# An antibody Fv against a DUF6809 family protein

The target was a DUF6809 family protein from Eubacteriales, possibly a single domain of it. The site was a largely helical surface, bordered by loops, that mixed hydrophobic and charged side chains.

Target sequence: MQSILEERYMGNIGFDAGYSPKNSPFVKSAKRKLDSMEKLNAMLDDTGKELFDTYCDAQGDIEGITRYDTYTDALKFGILLMVEVFTSTYTVAGERGAAKE

Starting Fv: VH: EVQLVESGGGLVQPGGSLRLSCAASGFGSSLYIPSWVRQAPGKGPEWVANIDPKNKLTHYVDSVKGRFTISRDNAKNSLYLQMNSLRAEDTAVYYCARAVLELGPFLYWGQGTLVTVSS VL: DIQMTQSPSSLSASVGDRVTVTCRASEFINGDLNWYQQKPGKAPKVLIYAGDLLKSGVPSRFSGSGSGTDFTLTISSLQPEDFATYYCQQDYSNSWTFGQGTKLEIK

Residues are numbered sequentially along each chain, not by an antibody scheme. Binder residues are marked VH or VL, and all others belong to the target. Every structure and outcome here was computed rather than measured. Each candidate was built on, and compared with, the baseline: the best design up to that point.

## CDR-H1 and CDR-H3 on the target helices

The first candidate changed VH glycine 28 to threonine and VH tyrosine 32 to phenylalanine, and was expected to strengthen the complex. The glycine had only grazed Asp53, whereas threonine packed against Phe52, Asp53 and Cys56, plausibly filling unused space. VH Phe32 kept the tyrosine's contact with Met37. Nearby, VH Ser29 gained hydrogen bonding to Asp53, while VH Phe27 lost its packing on Asn41, Lys49 and Phe52. Both mutations entered the baseline.

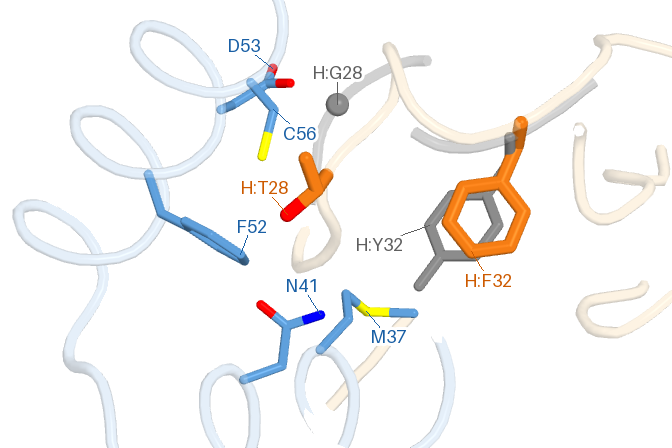
VH glycine 28 to threonine and tyrosine 32 to phenylalanine near Met37, Phe52, Asp53 and Cys56, with old side chains gray, new ones orange and target residues blue. Dashes in these pictures mark polar contacts in a single prediction; the text follows the consensus of the predictions, so the two can differ.

Changing VH phenylalanine 32 to proline and VH leucine 103 to aspartate gave a much looser predicted binder. No reliable pose emerged, so only the old contacts offered clues. The phenylalanine had rested on Met37, and the leucine on Ala30 and Leu34. Proline may have distorted CDR-H1, and a charged aspartate would be costly to bury against nonpolar residues.

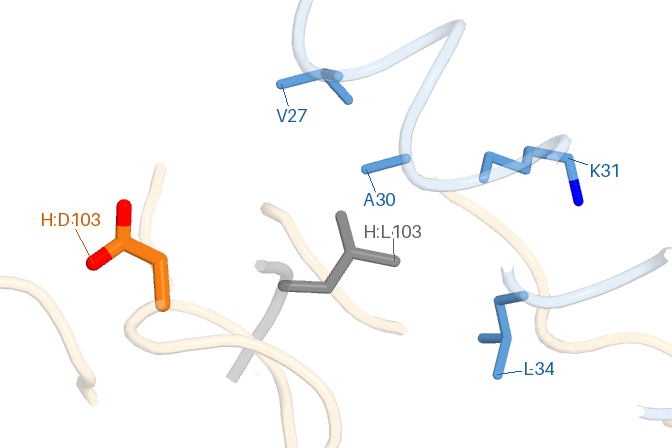
VH leucine 103 to aspartate, laid onto the earlier pose beside Val27, Ala30, Lys31 and Leu34.

For VH serine 29 to isoleucine with VH leucine 107 to asparagine, the model indicated severely impaired binding. Again, the Fv could not be placed with confidence. The serine had hydrogen bonded to Asp53 through both backbone and side chain, and isoleucine has no polar group for the latter role. The leucine had only brushed Leu34 and Glu38, so any harm there may have been indirect.

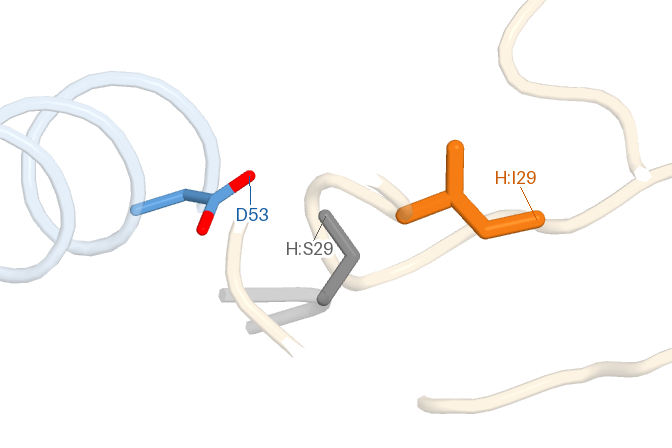
VH serine 29 to isoleucine, laid onto the earlier pose beside Asp53.

VH leucine 107 to tyrosine and VL tyrosine 49 to serine were together expected to weaken the complex greatly. The new tyrosine packed on Leu34, but the small serine lost the light contact with Lys31 and Leu34. The pose shifted: VH Phe27 and VH Thr28 gained contacts, while VH Ser29, VH Leu31 and VH Glu102 lost some. Residues that scarcely touched the target may thus have helped position the Fv.

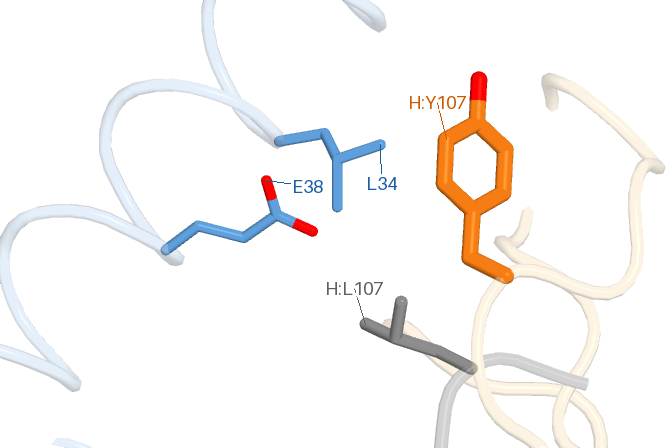
VH leucine 107 to tyrosine beside Leu34 and Glu38.

Changing VH phenylalanine 27 to histidine and VH glutamate 102 to leucine made a looser predicted binder. Histidine stayed at the fringe near Asn41, as phenylalanine had. Glutamate had packed on Phe26, Ala30 and Lys33 and formed a salt bridge with that lysine, whereas leucine kept only Phe26. This was the visible loss, although the histidine could also have been responsible.

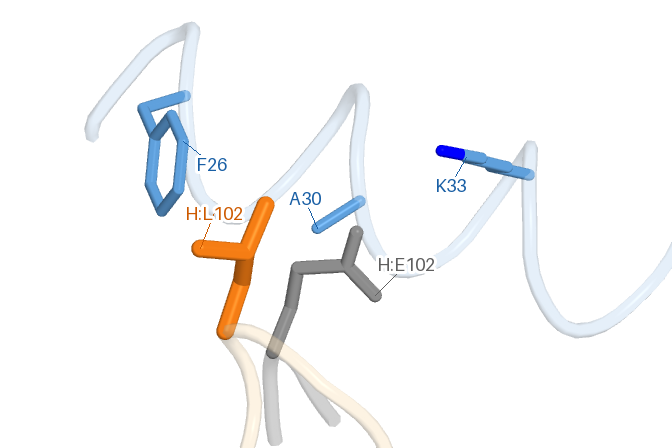
VH glutamate 102 to leucine beside Phe26, Ala30 and Lys33.

The model indicated improved binding for VH serine 29 to glutamine with VH glutamate 102 to aspartate. Glutamine kept the backbone hydrogen bond to Asp53 but not the side-chain one. The shorter aspartate retained Phe26 and the Lys33 salt bridge while giving up its other packing. These contacts did not explain the gain. Both mutations were carried into the baseline.

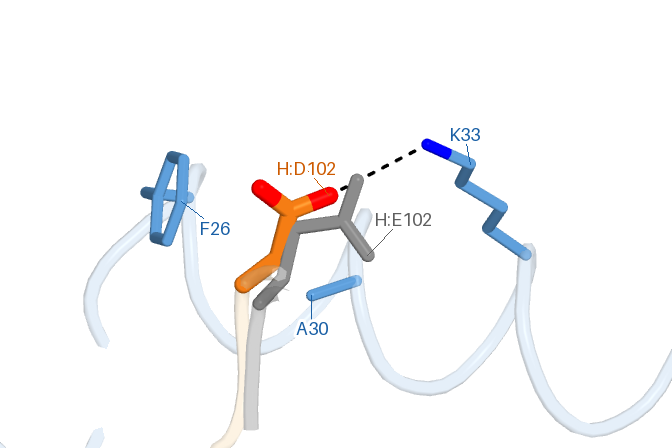
VH glutamate 102 to aspartate beside Phe26, Ala30 and Lys33.

VH threonine 28 to glutamine with VH aspartate 102 to tyrosine was expected to leave the complex about as stable, so the baseline stood. Like threonine in that baseline, glutamine packed on Met37, Phe52, Asp53 and Cys56 and hydrogen bonded to Asn41. VH Ser30 traded hydrogen bonds to Asp53 for bonding to the Cys56 backbone. Tyrosine kept Phe26 but lost the Lys33 salt bridge, suggesting that this bridge was dispensable.

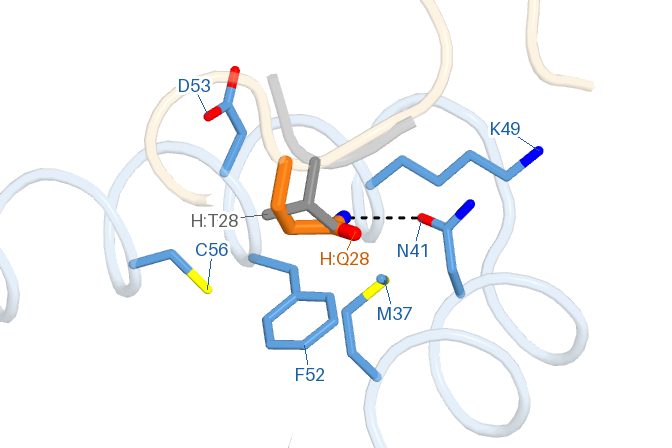
VH threonine 28 to glutamine beside Met37, Asn41, Phe52, Asp53 and Cys56.

## VL and the neighbouring VH loops

Changing VH valine 100 to tryptophan and VL asparagine 30 to histidine made the predicted binding neither tighter nor looser, and neither mutation was kept. Tryptophan packed on Leu34, as the much smaller valine had. Histidine stayed against Tyr19 but lost the hydrogen bond to the Ser20 backbone. VH Leu107 and VL Lys55 took up packing on Leu34 as VH Leu103 relinquished it, so the extra bulk seemed mainly to redistribute contacts.

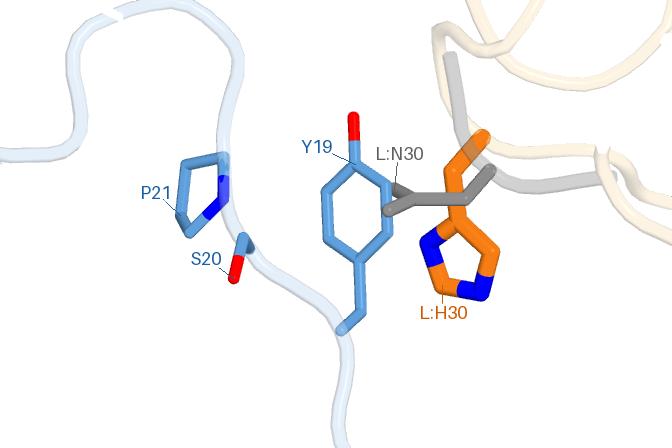
VL asparagine 30 to histidine beside Tyr19, Ser20 and Pro21.

For VH serine 30 to tryptophan with VL tyrosine 49 to serine, the model indicated badly impaired binding. It found no dependable pose. VH Ser30 had hydrogen bonded to Asp53 and the Asp57 backbone, a polar spot that a large, rigid ring might not fit. However, VL Ser49 had already appeared in a much weaker prediction, so tryptophan could not be blamed alone.

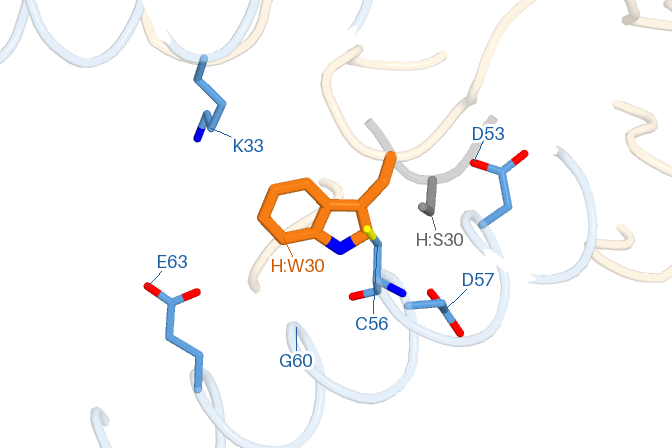
VH serine 30 to tryptophan, with Asp53, Cys56, Asp57 and Gly60 among the target residues drawn.

VH phenylalanine 27 to glutamine and VL leucine 53 to valine were expected to weaken the complex. Glutamine lost the ring's faint contact with Asn41 and Asp53, valine still packed on Lys31, and VH Leu31 came away from Lys33. These changes were small. One possibility is that the phenylalanine supported the shape of CDR-H1.

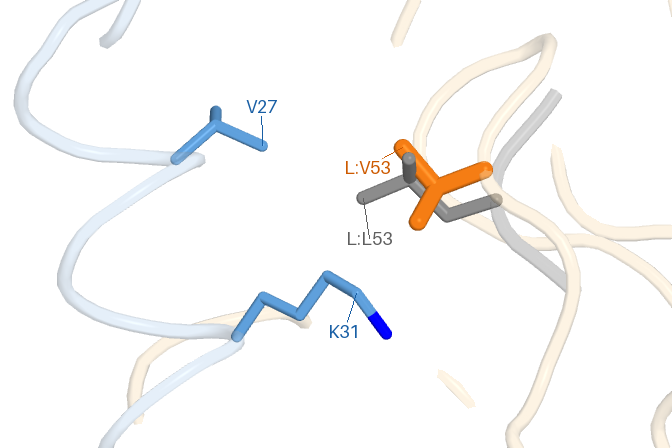
VL leucine 53 to valine beside Val27 and Lys31.

## The acidic patch and CDR-L2

Changing VH serine 30 to arginine and VH leucine 107 to phenylalanine gave a looser predicted binder. Arginine gave up serine's bonds to Asp53, but packed along Cys56, Asp57 and Gly60 and formed a salt bridge with Asp57. Phenylalanine pressed on Leu34 and Glu38, which leucine had only skimmed. Meanwhile VL Lys55 lost its salt bridge to Glu38, perhaps crowded by the ring, and VH Leu31 left Cys56. New contacts at the mutated positions had come with losses elsewhere.

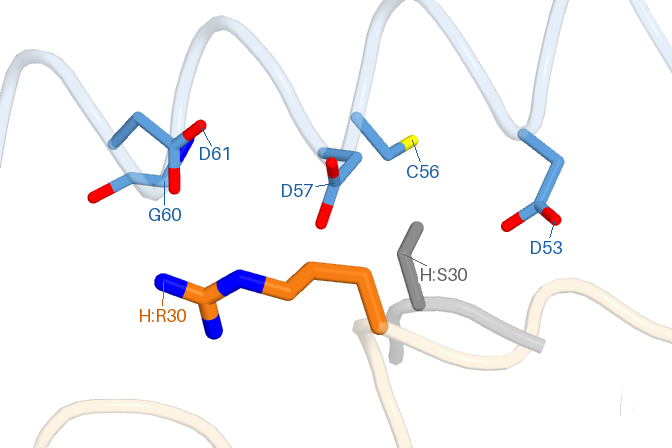
VH serine 30 to arginine beside Asp53, Cys56, Asp57, Gly60 and Asp61.

The model indicated strongly impaired binding for VH serine 30 to aspartate with VL aspartate 52 to tyrosine. The new aspartate lost serine's hydrogen bonds and put negative charge next to Asp57. The tyrosine still packed on Lys22 but could not keep the salt bridge. VH Lys54 also ended up near the like-charged Arg67. Poorer charge matching on both chains was a plausible cause.

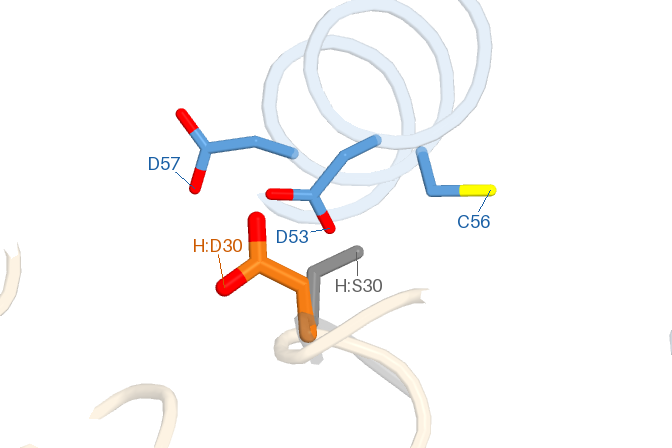
VH serine 30 to aspartate beside Asp53, Cys56 and Asp57.

VH phenylalanine 32 to isoleucine with VL serine 56 to valine was expected to weaken the complex substantially. Isoleucine had no stable contact where the ring had lain on Met37, and VH Leu31 exchanged Lys33 for Phe52. Valine remained peripheral near Asp35 and lost serine's slight contact with Glu38. The lost Met37 packing seemed the likelier cause, suggesting that hydrophobicity without an aromatic ring's reach was not enough.

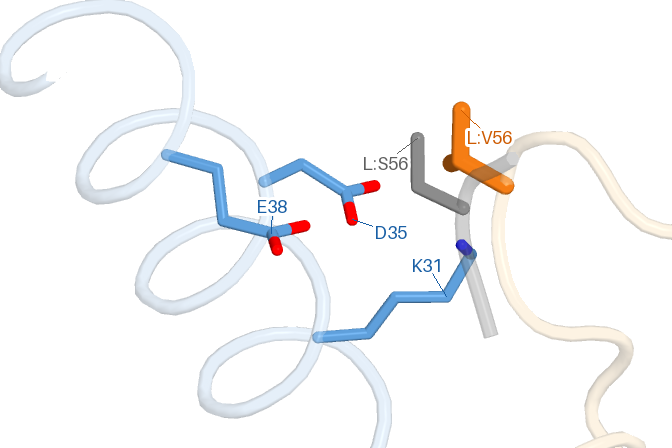
VL serine 56 to valine beside Lys31, Asp35 and Glu38.

## Packing along the helical face

Changing VH phenylalanine 27 to isoleucine and VH leucine 103 to tyrosine produced a far looser predicted binder. Isoleucine made no lasting contact with the target. Tyrosine kept leucine's contact with Ala30 but swapped Leu34 for Phe26, while VL Tyr49 settled onto Lys31 and Leu34. The ring may have fitted this spot less well than leucine, although every replacement of VH Phe27 had also accompanied a weaker prediction.

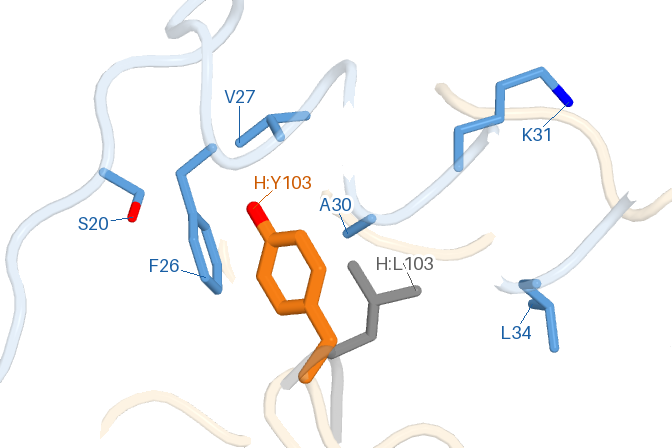
VH leucine 103 to tyrosine beside Phe26, Ala30 and Leu34.

For VH threonine 28 to proline with VH serine 30 to arginine, the model indicated improved binding. Proline kept the packing on Met37, Phe52 and Cys56, lost threonine's contacts with Asp53 and Asn41, and may have stiffened the loop. Arginine left Asp53, lay along Cys56, Asp57 and Gly60, and hydrogen bonded to the backbone of Asp57 and Gly60. Its salt bridging now reached Asp61 as well as Asp57. The same arginine had fared worse alongside VH Phe107, so its value apparently depended on its partner mutation. Both mutations joined the baseline.

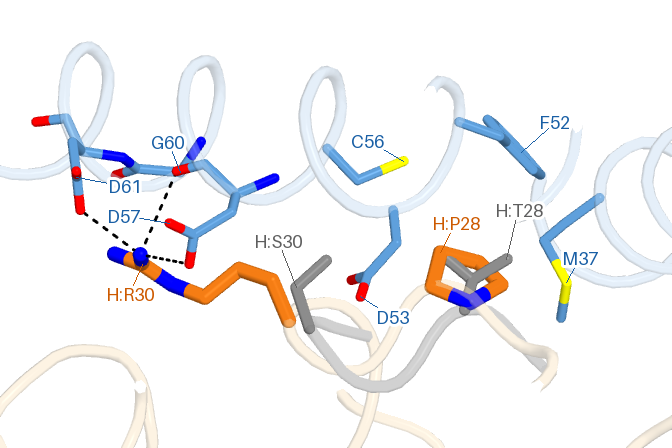
VH threonine 28 to proline and serine 30 to arginine beside Met37, Phe52, Cys56, Asp57, Gly60 and Asp61.

VL tyrosine 49 to isoleucine with VL leucine 54 to lysine was expected to leave the complex essentially unchanged, and was not adopted. Both original residues had only skimmed Lys31. Isoleucine packed against it, and the new lysine hydrogen bonded to it through the backbone. Unlike serine, a sizeable hydrophobic residue seemed an acceptable substitute at VL 49.

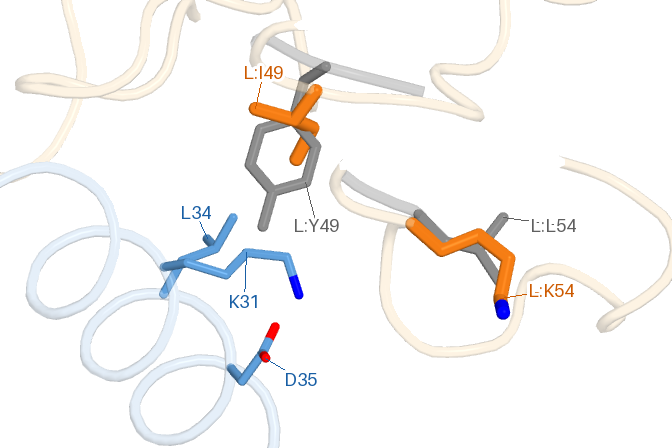
VL tyrosine 49 to isoleucine and leucine 54 to lysine beside Lys31, Leu34 and Asp35.

## The interface as a whole

The best design carried VH Pro28, Gln29, Arg30, Phe32 and Asp102, with VL unchanged. It was predicted to bind far better than the starting Fv, with a confidently modelled interface.

Final Fv: VH: EVQLVESGGGLVQPGGSLRLSCAASGFPQRLFIPSWVRQAPGKGPEWVANIDPKNKLTHYVDSVKGRFTISRDNAKNSLYLQMNSLRAEDTAVYYCARAVLDLGPFLYWGQGTLVTVSS VL: DIQMTQSPSSLSASVGDRVTVTCRASEFINGDLNWYQQKPGKAPKVLIYAGDLLKSGVPSRFSGSGSGTDFTLTISSLQPEDFATYYCQQDYSNSWTFGQGTKLEIK

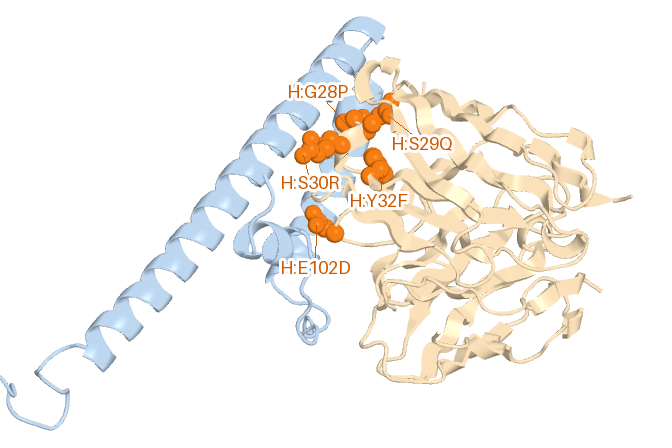
The whole final complex, with the target pale blue, the binder pale orange and side chains that differ from the start as orange spheres.

Because mutations came in pairs, preferences at single positions remain inferences. The predictions favored a CDR-H1 that covered Met37, Phe52 and Cys56, with proline at VH 28, leucine at VH 31 and an aromatic ring at VH 32. They also favored a polar VH 29 with its backbone bonded to Asp53, and arginine at VH 30, alongside that proline, reaching Asp57 and Asp61.

In CDR-H3, the predictions favored aliphatic VH Val100 and VH Leu103 on the surface around Leu34. Aspartate at VH 102 packed on Phe26, though its Lys33 salt bridge was absent from the final model. On VL, they favored keeping Asp52 paired with the target's Lys22, Lys55 paired with Glu38, and Leu53 against Lys31.

The changes to avoid, on these predictions, were aspartate or tryptophan at VH 30, aspartate or tyrosine at VH 103, serine at VL 49, and loss of the ring at VH 32. Replacing VH Phe27 or VH Leu107 also looked risky, however little they touched the target.